# Fitting an antibody Fv to an acidic site on a DUF4362 protein

A surface rich in carboxylates and amides is costly to bury, because each polar group that gives up its water needs a new partner. That was the problem posed by this site on a DUF4362 domain-containing protein from Bacillaceae, where such groups lay among a few hydrophobic side chains.

Target sequence: MHEDIKNLNKFYAFVDHFEQGEKDKIRIVSYTTEGAPMLHDLEFDGTAIHSTYDSTRDGFGPGSIEEDSCDEISVVNAVTRTEYILEGCSNQEDKELIMLVVEE

Starting Fv: VH: QVQLVQSGAEVKKPGASVKVSCKASGYTNIKMSINWVRQAPGQGLEWMGWISLLLGSTNYAQKVQGRVTMTADTSTSTAYMDLRSLRSDDTAVYYCARLSRGGLGPYLDVWGQGTTVTVSS VL: DIVMTQTPLSLSVTPGQPASISCKSSQSIVNSDGNTYFYWYLQKPGQPPQLLIYKISNRASGVPDRFSGSGSGTDFTLKISRVEAEDVGIYYCMQKLNGTNTFGQGTKVEIK

Backbone model:
Amino acid sequence: MHEDIKNLNKFYAFVDHFEQGEKDKIRIVSYTTEGAPMLHDLEFDGTAIHSTYDSTRDGFGPGSIEEDSCDEISVVNAVTRTEYILEGCSNQEDKELIMLVVEE
Amino acid sequence: QVQLVQSGAEVKKPGASVKVSCKASGYTNIKMSINWVRQAPGQGLEWMGWISLLLGSTNYAQKVQGRVTMTADTSTSTAYMDLRSLRSDDTAVYYCARLSRGGLGPYLDVWGQGTTVTVSS
Amino acid sequence: DIVMTQTPLSLSVTPGQPASISCKSSQSIVNSDGNTYFYWYLQKPGQPPQLLIYKISNRASGVPDRFSGSGSGTDFTLKISRVEAEDVGIYYCMQKLNGTNTFGQGTKVEIK
């Protein structure tokens, strides 16, 4: 499975806006192998990033809407990929909340 | 708690380049935008640009576009400002400053001590 | 590019008297989020700038209430109701919009 990311510059603009303290919002769409869209909405309100993960369009899982509020973005650089992760999330129990993985 | 410590004073000739460093230390969250601001003798503050320590992206003031390169080494939490083709009017104190994202909104809250760059023949 | 124009560039004030500094932007600096990211800084001799006022009118922590900011759109004002000796320095306005930061030329405040 190989992930081509469309409109990556919009994601980078969101991260830059976050760093600059400017409100922004984006939706990251990923697809299951069957083509069902998984929707991850991210909205920076100037203070926190509100994350909404909507899996209700996946016919193979129970489907849910999961919400969180997070304080920071971190970057994990590996040899072949970069991971963008939300941190300081109020509803996470030590689990990573991955925004995006960019493979090279 | 965050401190920005800059490299030492530099004396350069016209046409040379200078590279000023800015190391962030203190509290552990070093995911910040570093801005560079200079101040010529007897003059006001002039914003030069910023670099993202998250993405490595940059935004340069139009007046220095083409002569400046800002880089970062995230492993050492250090930002660099490289100014090329120096002229005598580039003589200034060069500051790095962190952009805060707290509840006060975005502003330059932590400043380095400044680096004096003198360009003389 | 947005230009921030301060007036006056120099101000000599008798202690205890008021002072007023104007800053005008060349265009609206209202962010798409409805906020105006406009700041006043004080640079005391030999020191880096310190924040006085954020988002037009809010005093930073530890800033005396003799400092007040106001304005909207393109016109902004810093007022000092009674200037004290410790207020000497250069006052800068700064704006932040669309990834740029721009300072005014500065207003030097002196005691006469």

The site comprised a helix carrying Tyr12 through Gln20, the following loop from Gly21 to Lys23, and a neighbouring strand carrying Asp71 through Val75. Antibody residues are labelled heavy or light and numbered sequentially along each chain, and unlabelled residues belong to the target. Every structure was modelled, and every statement about binding is a prediction from those models rather than a measurement.

## Heavy Leu54 to Lys, heavy Pro106 to Asn and light Gly99 to His

This mutant was classified as strongly affinity-reducing in the prediction, relative to the start. Heavy Leu54 had lain between helix and strand against Val15, Glu19, Ile73 and Val75. Heavy Pro106 had rested on Gln20 and Gly21, and light Gly99 had grazed Glu22. Putting a charge among hydrophobic side chains was a plausible cost, but the variant could not be placed reliably, and no mutation was isolated.

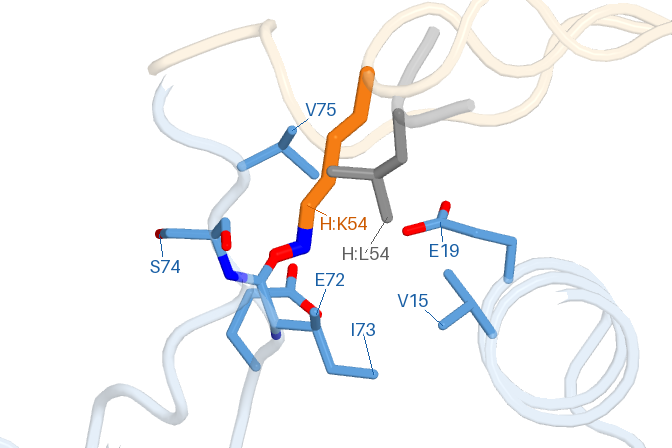
Heavy Leu54 to Lys near Val15, Glu19, Ile73 and Val75, with the old side chain gray, the new one orange and target residues blue. Dashes in these pictures mark polar contacts in a single prediction; a bond that most other predictions lack is treated as absent in the text.

## Heavy Ser52 to Tyr

The computed annotation for heavy Ser52 to Tyr was strongly affinity-reducing. The small CDR-H2 serine had hydrogen-bonded to Glu19. Tyrosine carries its hydroxyl much farther out, and its ring probably did not fit so close to the helix, although no dependable model of the complex emerged to show this.

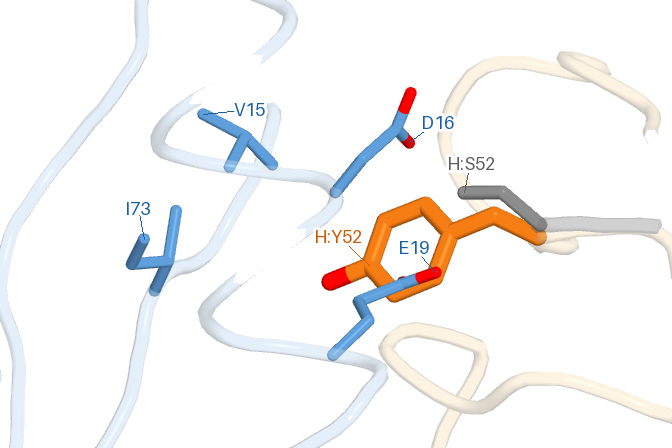
Heavy Ser52 to Tyr, overlaid on the earlier pose, near Val15, Asp16, Glu19 and Ile73.

## Heavy Lys31 to Phe, heavy Ser33 to Met and light Lys96 to Glu

All told, this variant was predicted to bind far more weakly. Heavy Lys31 had formed a salt bridge with Glu87, and light Lys96 another with Glu22. Both light Lys96 and heavy Ser33 had hydrogen-bonded to Gln20. The new geometry was uncertain, but losing these polar partners and adding an acid opposite Glu22 would be expected to suit the site poorly.

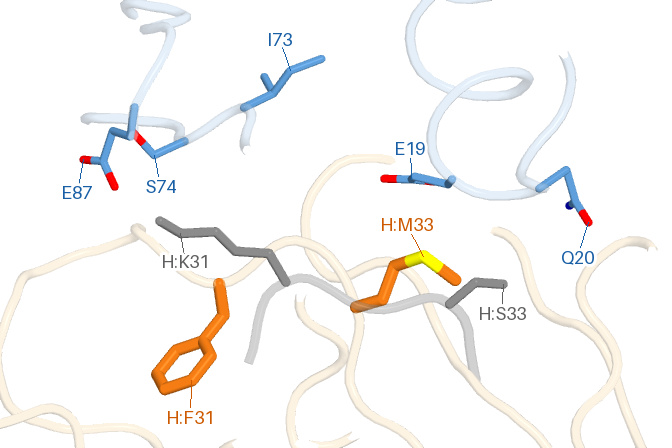
Heavy Lys31 to Phe and heavy Ser33 to Met, with Glu19, Gln20, Ser74 and Glu87.

## Heavy Leu99 to Asn, heavy Arg101 to Trp and heavy Pro106 to Ser

This CDR-H3 variant showed much poorer predicted binding. Heavy Leu99 and heavy Pro106 had covered Gln20, while heavy Arg101 had lain along Phe18 and Glu19 and paired with Glu72. Both packing and charge at the end of the helix were presumably compromised, but the replacements had no trustworthy position to inspect.

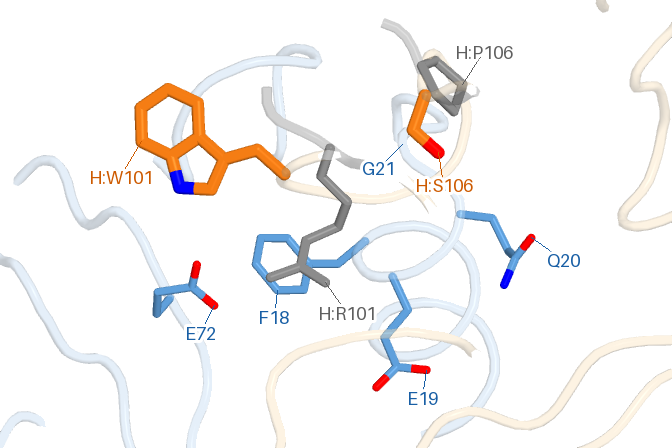
Heavy Arg101 to Trp and heavy Pro106 to Ser, overlaid on the earlier pose, with Phe18 through Gly21 and Glu72.

## Heavy Leu54 to His, heavy Leu99 to Arg and heavy Pro106 to Thr

The prediction classed this mutant as sharply affinity-reducing. All three original side chains had offered nonpolar surface, heavy Leu54 to the patch around Val15 and Ile73, and the other two to Gln20. More polar replacements may have been harder to bury, though their contacts remained unresolved.

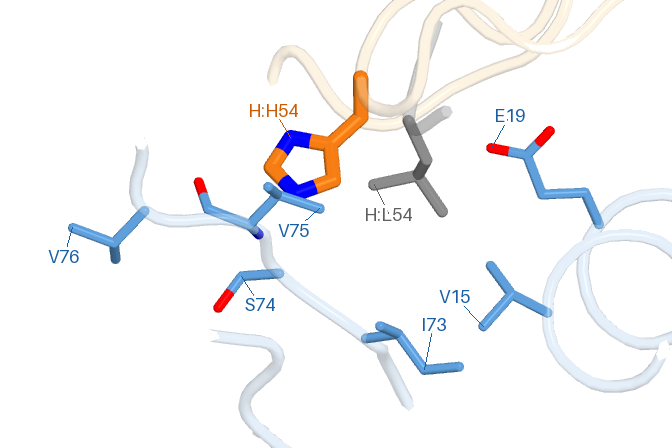
Heavy Leu54 to His, overlaid on the earlier pose, near Val15, Glu19, Ile73 and Val75.

## Heavy Leu53 to Asp, heavy Leu54 to Ile and heavy Leu99 to Asp

This combination was annotated with a large predicted loss of affinity. Heavy Leu53 had brushed Glu19 and heavy Leu99 had leaned on Gln20, so the aspartates brought negative charge toward an already acidic helix. Repulsion seemed a likelier cause than the conservative change at heavy Leu54, but with no settled pose that remained an inference.

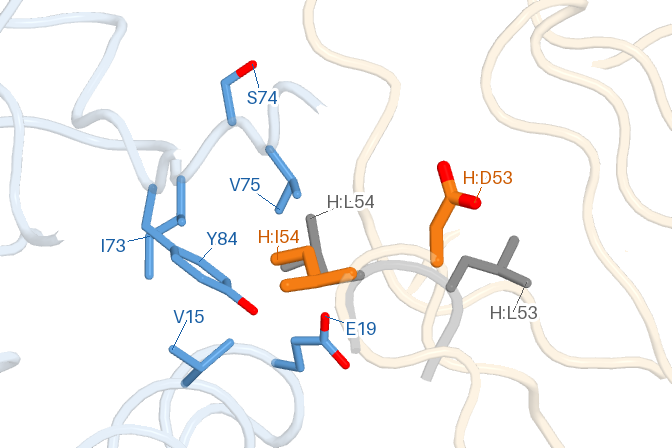
Heavy Leu54 to Ile and heavy Leu53 to Asp, with Val15, Glu19, Ile73 and Tyr84.

## Heavy Trp50 to Ser, heavy Leu54 to Val and light Asp33 to Tyr

Taken together, these mutations were predicted to weaken binding. Heavy Trp50 had pressed against Gln20, heavy Leu54 against the hydrophobic patch, and light Asp33 against Lys23. Shrinking the first two and neutralizing the third could each have contributed, and the model was too uncertain to distinguish them. The start remained the running best.

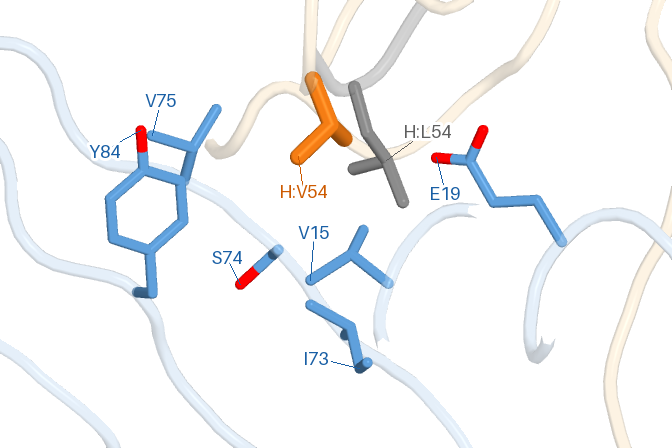
Heavy Leu54 to Val beside Val15, Glu19, Ile73 and Val75.

## Heavy Ser57 to Arg

The heavy Ser57 to Arg variant showed much better predicted binding and became the running best. A hydrogen bond from serine to Asp16 gave way to a salt bridge, and the positive guanidinium was probably the better match for that carboxylate.

Elsewhere, the heavy Leu53 backbone gained a hydrogen bond to Glu19, heavy Leu54 reached Phe18, and light Asp33 bonded to the Lys23 backbone. Heavy Lys31 left Ser74, and light Lys96 lost its hydrogen bond to the Gln20 side chain. Some of the benefit may therefore have come from a better overall fit.

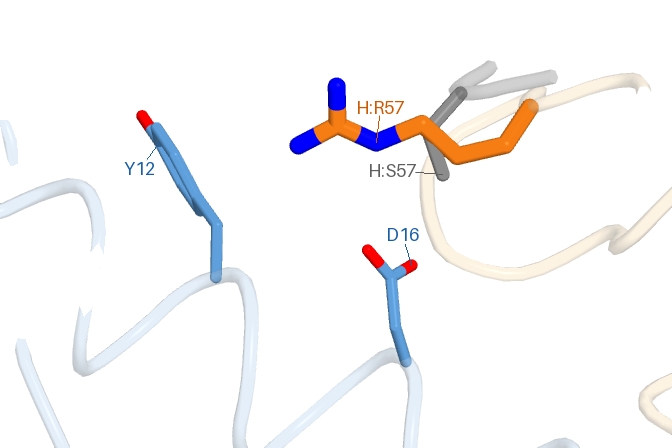
Heavy Ser57 to Arg with Tyr12 and Asp16.

## Heavy Lys31 to Pro

Heavy Lys31 to Pro was computed to be strongly affinity-reducing against the new running best. The Glu87 salt bridge disappeared, and proline only skimmed Glu19, Glu72 and Ile73. Heavy Leu54 also lost contact with Phe18 and Ile73, along with its backbone bond to Glu19. Proline may have distorted CDR-H1 and unsettled the adjacent CDR-H2, and new light-chain hydrogen bonds to Gln20 and Glu22 did not compensate.

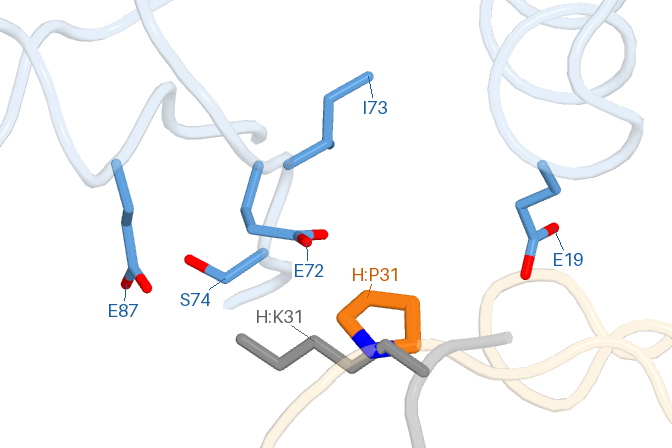
Heavy Lys31 to Pro near Glu19, Glu72, Ile73 and Glu87.

## Light Lys96 to Arg

The predicted annotation for light Lys96 to Arg was affinity-neutral. Arginine kept the Glu22 salt bridge and the bond to the Gln20 backbone, and traded packing against Gln20 for another hydrogen bond. Heavy Ser33 also gained a bond to Glu19. Either cation apparently served, and lysine stayed.

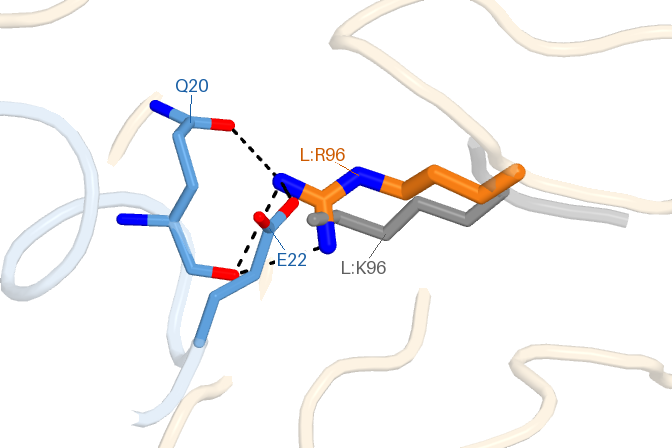
Light Lys96 to Arg with Gln20 and Glu22.

## Light Tyr37 to His

Overall, the light Tyr37 to His variant was expected to bind about as well as the running best. Tyrosine had rested on Glu22, whereas histidine made no lasting contact. Light-chain hydrogen bonds to the backbones of Lys23 and Gln20 were lost, while light Lys96 regained the Gln20 side chain. The tyrosine contact seemed dispensable, but the mutation was not kept.

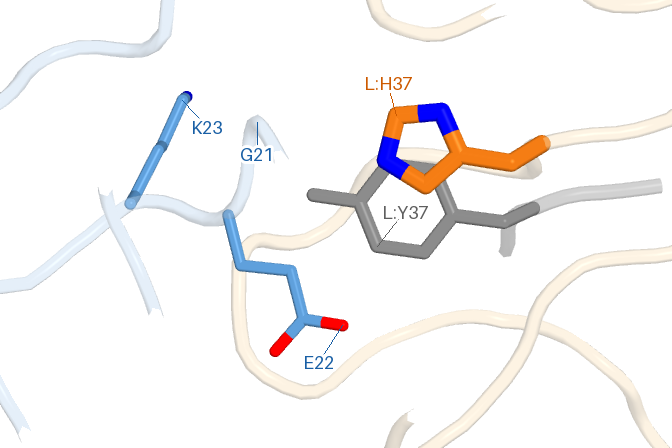
Light Tyr37 to His beside Gly21, Glu22 and Lys23.

## Heavy Gly102 to Ile

The heavy Gly102 to Ile variant showed essentially unchanged predicted binding. Neither residue engaged the target steadily from this CDR-H3 position, so the added hydrophobic surface presumably had nothing to bury against. Heavy Ser33 picked up a bond to Glu19 without evident benefit, and glycine was retained.

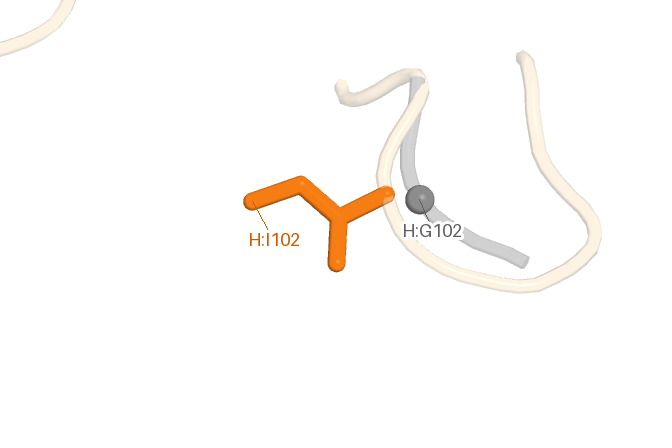
Heavy Gly102 to Ile, with no target residue near enough to draw.

## Heavy Ser52 to Arg, heavy Leu99 to Ser and light Lys96 to Asn

This mutant's predicted classification was strongly affinity-reducing. Heavy Ser52 had sat against Glu19 and heavy Leu99 against Gln20, while light Lys96 had paired with Glu22. No convincing bound arrangement was found. Arginine may have been too bulky despite its suitable charge, although lost packing or the lost salt bridge could equally have been responsible.

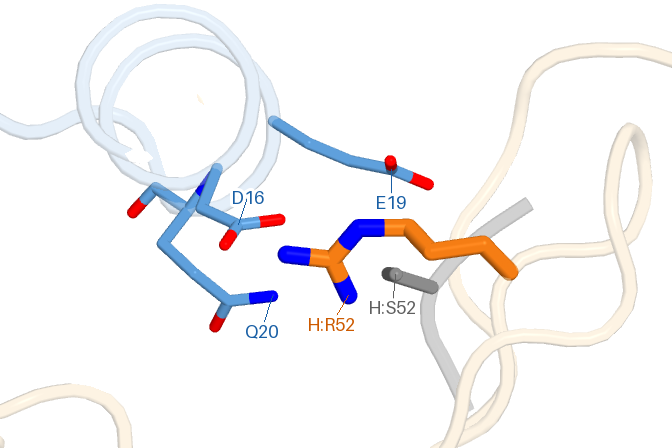
Heavy Ser52 to Arg, overlaid on the earlier pose, near Asp16, Glu19 and Gln20.

## Light Asp33 to Pro

Light Asp33 to Pro was annotated as affinity-reducing in the model. Proline still touched Lys23 and now reached Asp45 and Gly46, but it lacked the aspartate's hydrogen bond to the Lys23 backbone. The Fv shifted, gaining heavy-chain hydrogen bonds to Val75, Asn77 and Asp16. In exchange, heavy Lys31 lost its bridge to Glu87, heavy Leu53 its bond to Glu19, and heavy Leu54 its contact with Phe18. The aspartate thus seemed to help set the binder's orientation.

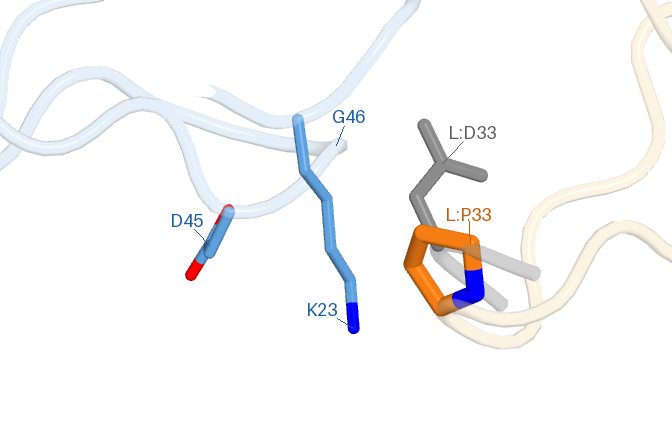
Light Asp33 to Pro near Lys23, Asp45 and Gly46, with the old binder overlaid on the new pose.

## Heavy Leu54 to Ile, heavy Gly103 to Pro and light Asn35 to Asp

All told, this variant was predicted to bind more strongly, and all three mutations entered the running best. Light Asn35 had scarcely reached Lys23, whereas aspartate formed a salt bridge with it. Heavy Ile54 gave up Val75 but kept Val15, Phe18, Ile73 and Glu19, including the backbone hydrogen bond. Heavy Pro103, like the glycine, only grazed Thr47, though it may have stiffened CDR-H3. Heavy Ser33 also bonded to Glu19. The salt bridge was the most visible gain, but no variant isolated its contribution.

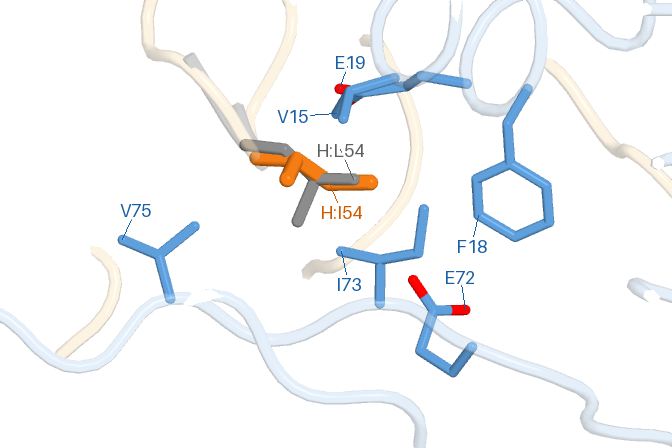
Heavy Leu54 to Ile among Val15, Phe18, Glu19, Ile73 and Val75.

## Light Lys96 to Arg on the updated background

Here the light Lys96 to Arg variant again showed about the same predicted binding. Arginine held Glu22 and hydrogen-bonded to the side chain of Gln20 instead of its backbone, and lysine was again retained. The bridge from heavy Lys31 to Glu87 vanished without a net penalty, suggesting that the earlier heavy Pro31 had cost more than that ion pair alone.

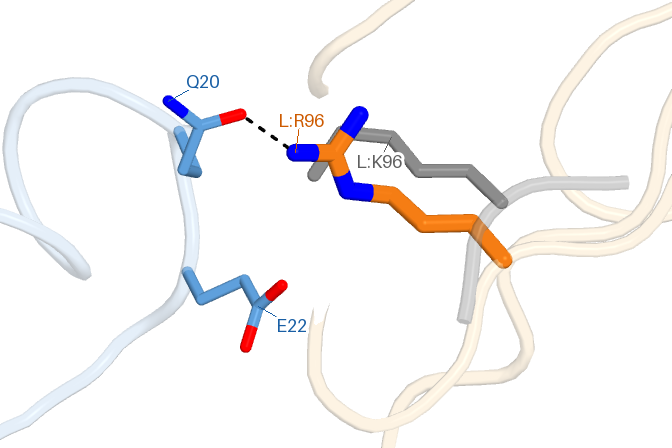
Light Lys96 to Arg beside Gln20 and Glu22.

## Heavy Arg101 to Met

The computation classified heavy Arg101 to Met as affinity-reducing. Methionine kept contact with Gly21 and found Phe44, but abandoned Phe18, Glu19 and the Glu72 salt bridge. Heavy Ser52 replaced heavy Ser33 as a hydrogen-bond partner of Glu19, and heavy Ile54 reached Tyr84. A long, flexible side chain was apparently not enough without the positive tip.

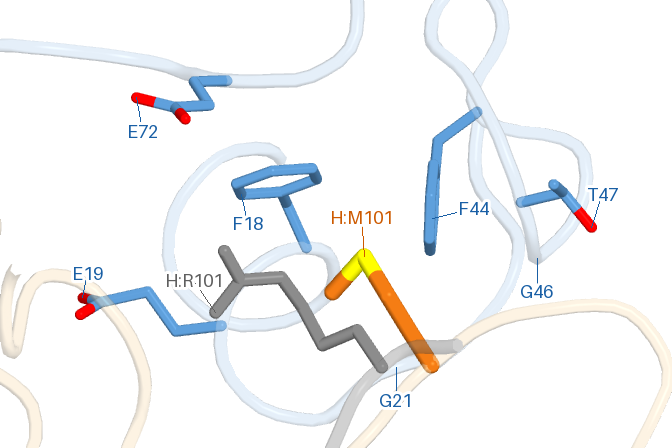
Heavy Arg101 to Met with Phe18, Glu19, Gly21, Phe44 and Glu72.

## Heavy Ile30 to Thr

The predicted annotation for heavy Ile30 to Thr was affinity-enhancing, and the mutation was carried forward. Isoleucine had made no persistent target contact, and threonine merely brushed Glu72, while nearby heavy Ser33 settled against Glu19. A subtle adjustment of CDR-H1 was possible, but the contacts did not really explain the gain.

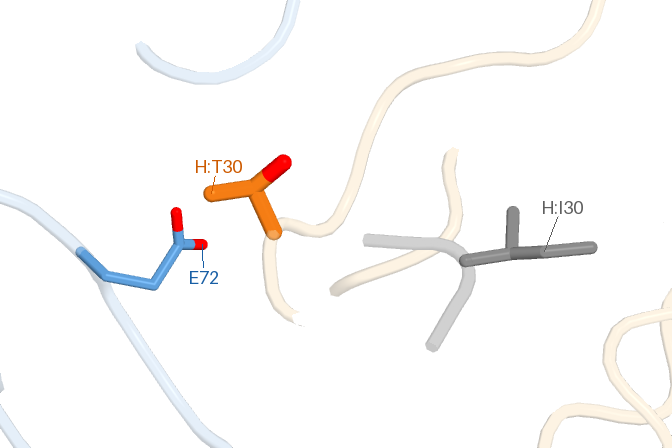
Heavy Ile30 to Thr near Glu72, with the old binder overlaid on the new pose.

## The resulting design and what the predictions favored

The best design combined heavy Ile30 to Thr, heavy Leu54 to Ile, heavy Ser57 to Arg, heavy Gly103 to Pro and light Asn35 to Asp. It was predicted to bind far better than the start, with a confidently modelled interface.

Final Fv: VH: QVQLVQSGAEVKKPGASVKVSCKASGYTNTKMSINWVRQAPGQGLEWMGWISLILGRTNYAQKVQGRVTMTADTSTSTAYMDLRSLRSDDTAVYYCARLSRGPLGPYLDVWGQGTTVTVSS VL: DIVMTQTPLSLSVTPGQPASISCKSSQSIVNSDGDTYFYWYLQKPGQPPQLLIYKISNRASGVPDRFSGSGSGTDFTLKISRVEAEDVGIYYCMQKLNGTNTFGQGTKVEIK

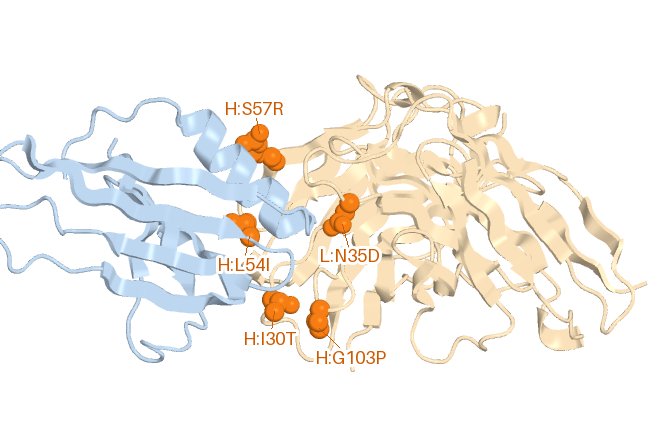
The final complex, with the target pale blue, the binder pale orange and side chains that differ from the start as orange spheres.

The predictions favored matching the target's charges one by one: heavy Arg57 to Asp16, heavy Arg101 to Glu72, and lysine or arginine at light position 96 to Glu22. Lys23 was met by acids, with light Asp35 at its side chain and light Asp33 at its backbone.

At the centre, they favored a close fit around Glu19 and Gln20. Heavy Ser33 and the backbones of heavy Leu53 and heavy Ile54 supplied hydrogen bonds, with a small serine alongside at heavy position 52. Heavy Trp50 and heavy Leu99 covered Gln20, and heavy Pro106 covered Gly21. The hydrophobic patch around Val15 suited aliphatic side chains, namely leucine or isoleucine at heavy position 54 together with heavy Leu55.

Single mutations argued against a bulky ring at heavy position 52, an uncharged replacement for heavy Arg101, and proline at heavy position 31 or light position 33. Less certainly, because the evidence came from combined mutations, the predictions also disfavored polar or charged residues at heavy positions 54 and 99, and new acids facing the target's own.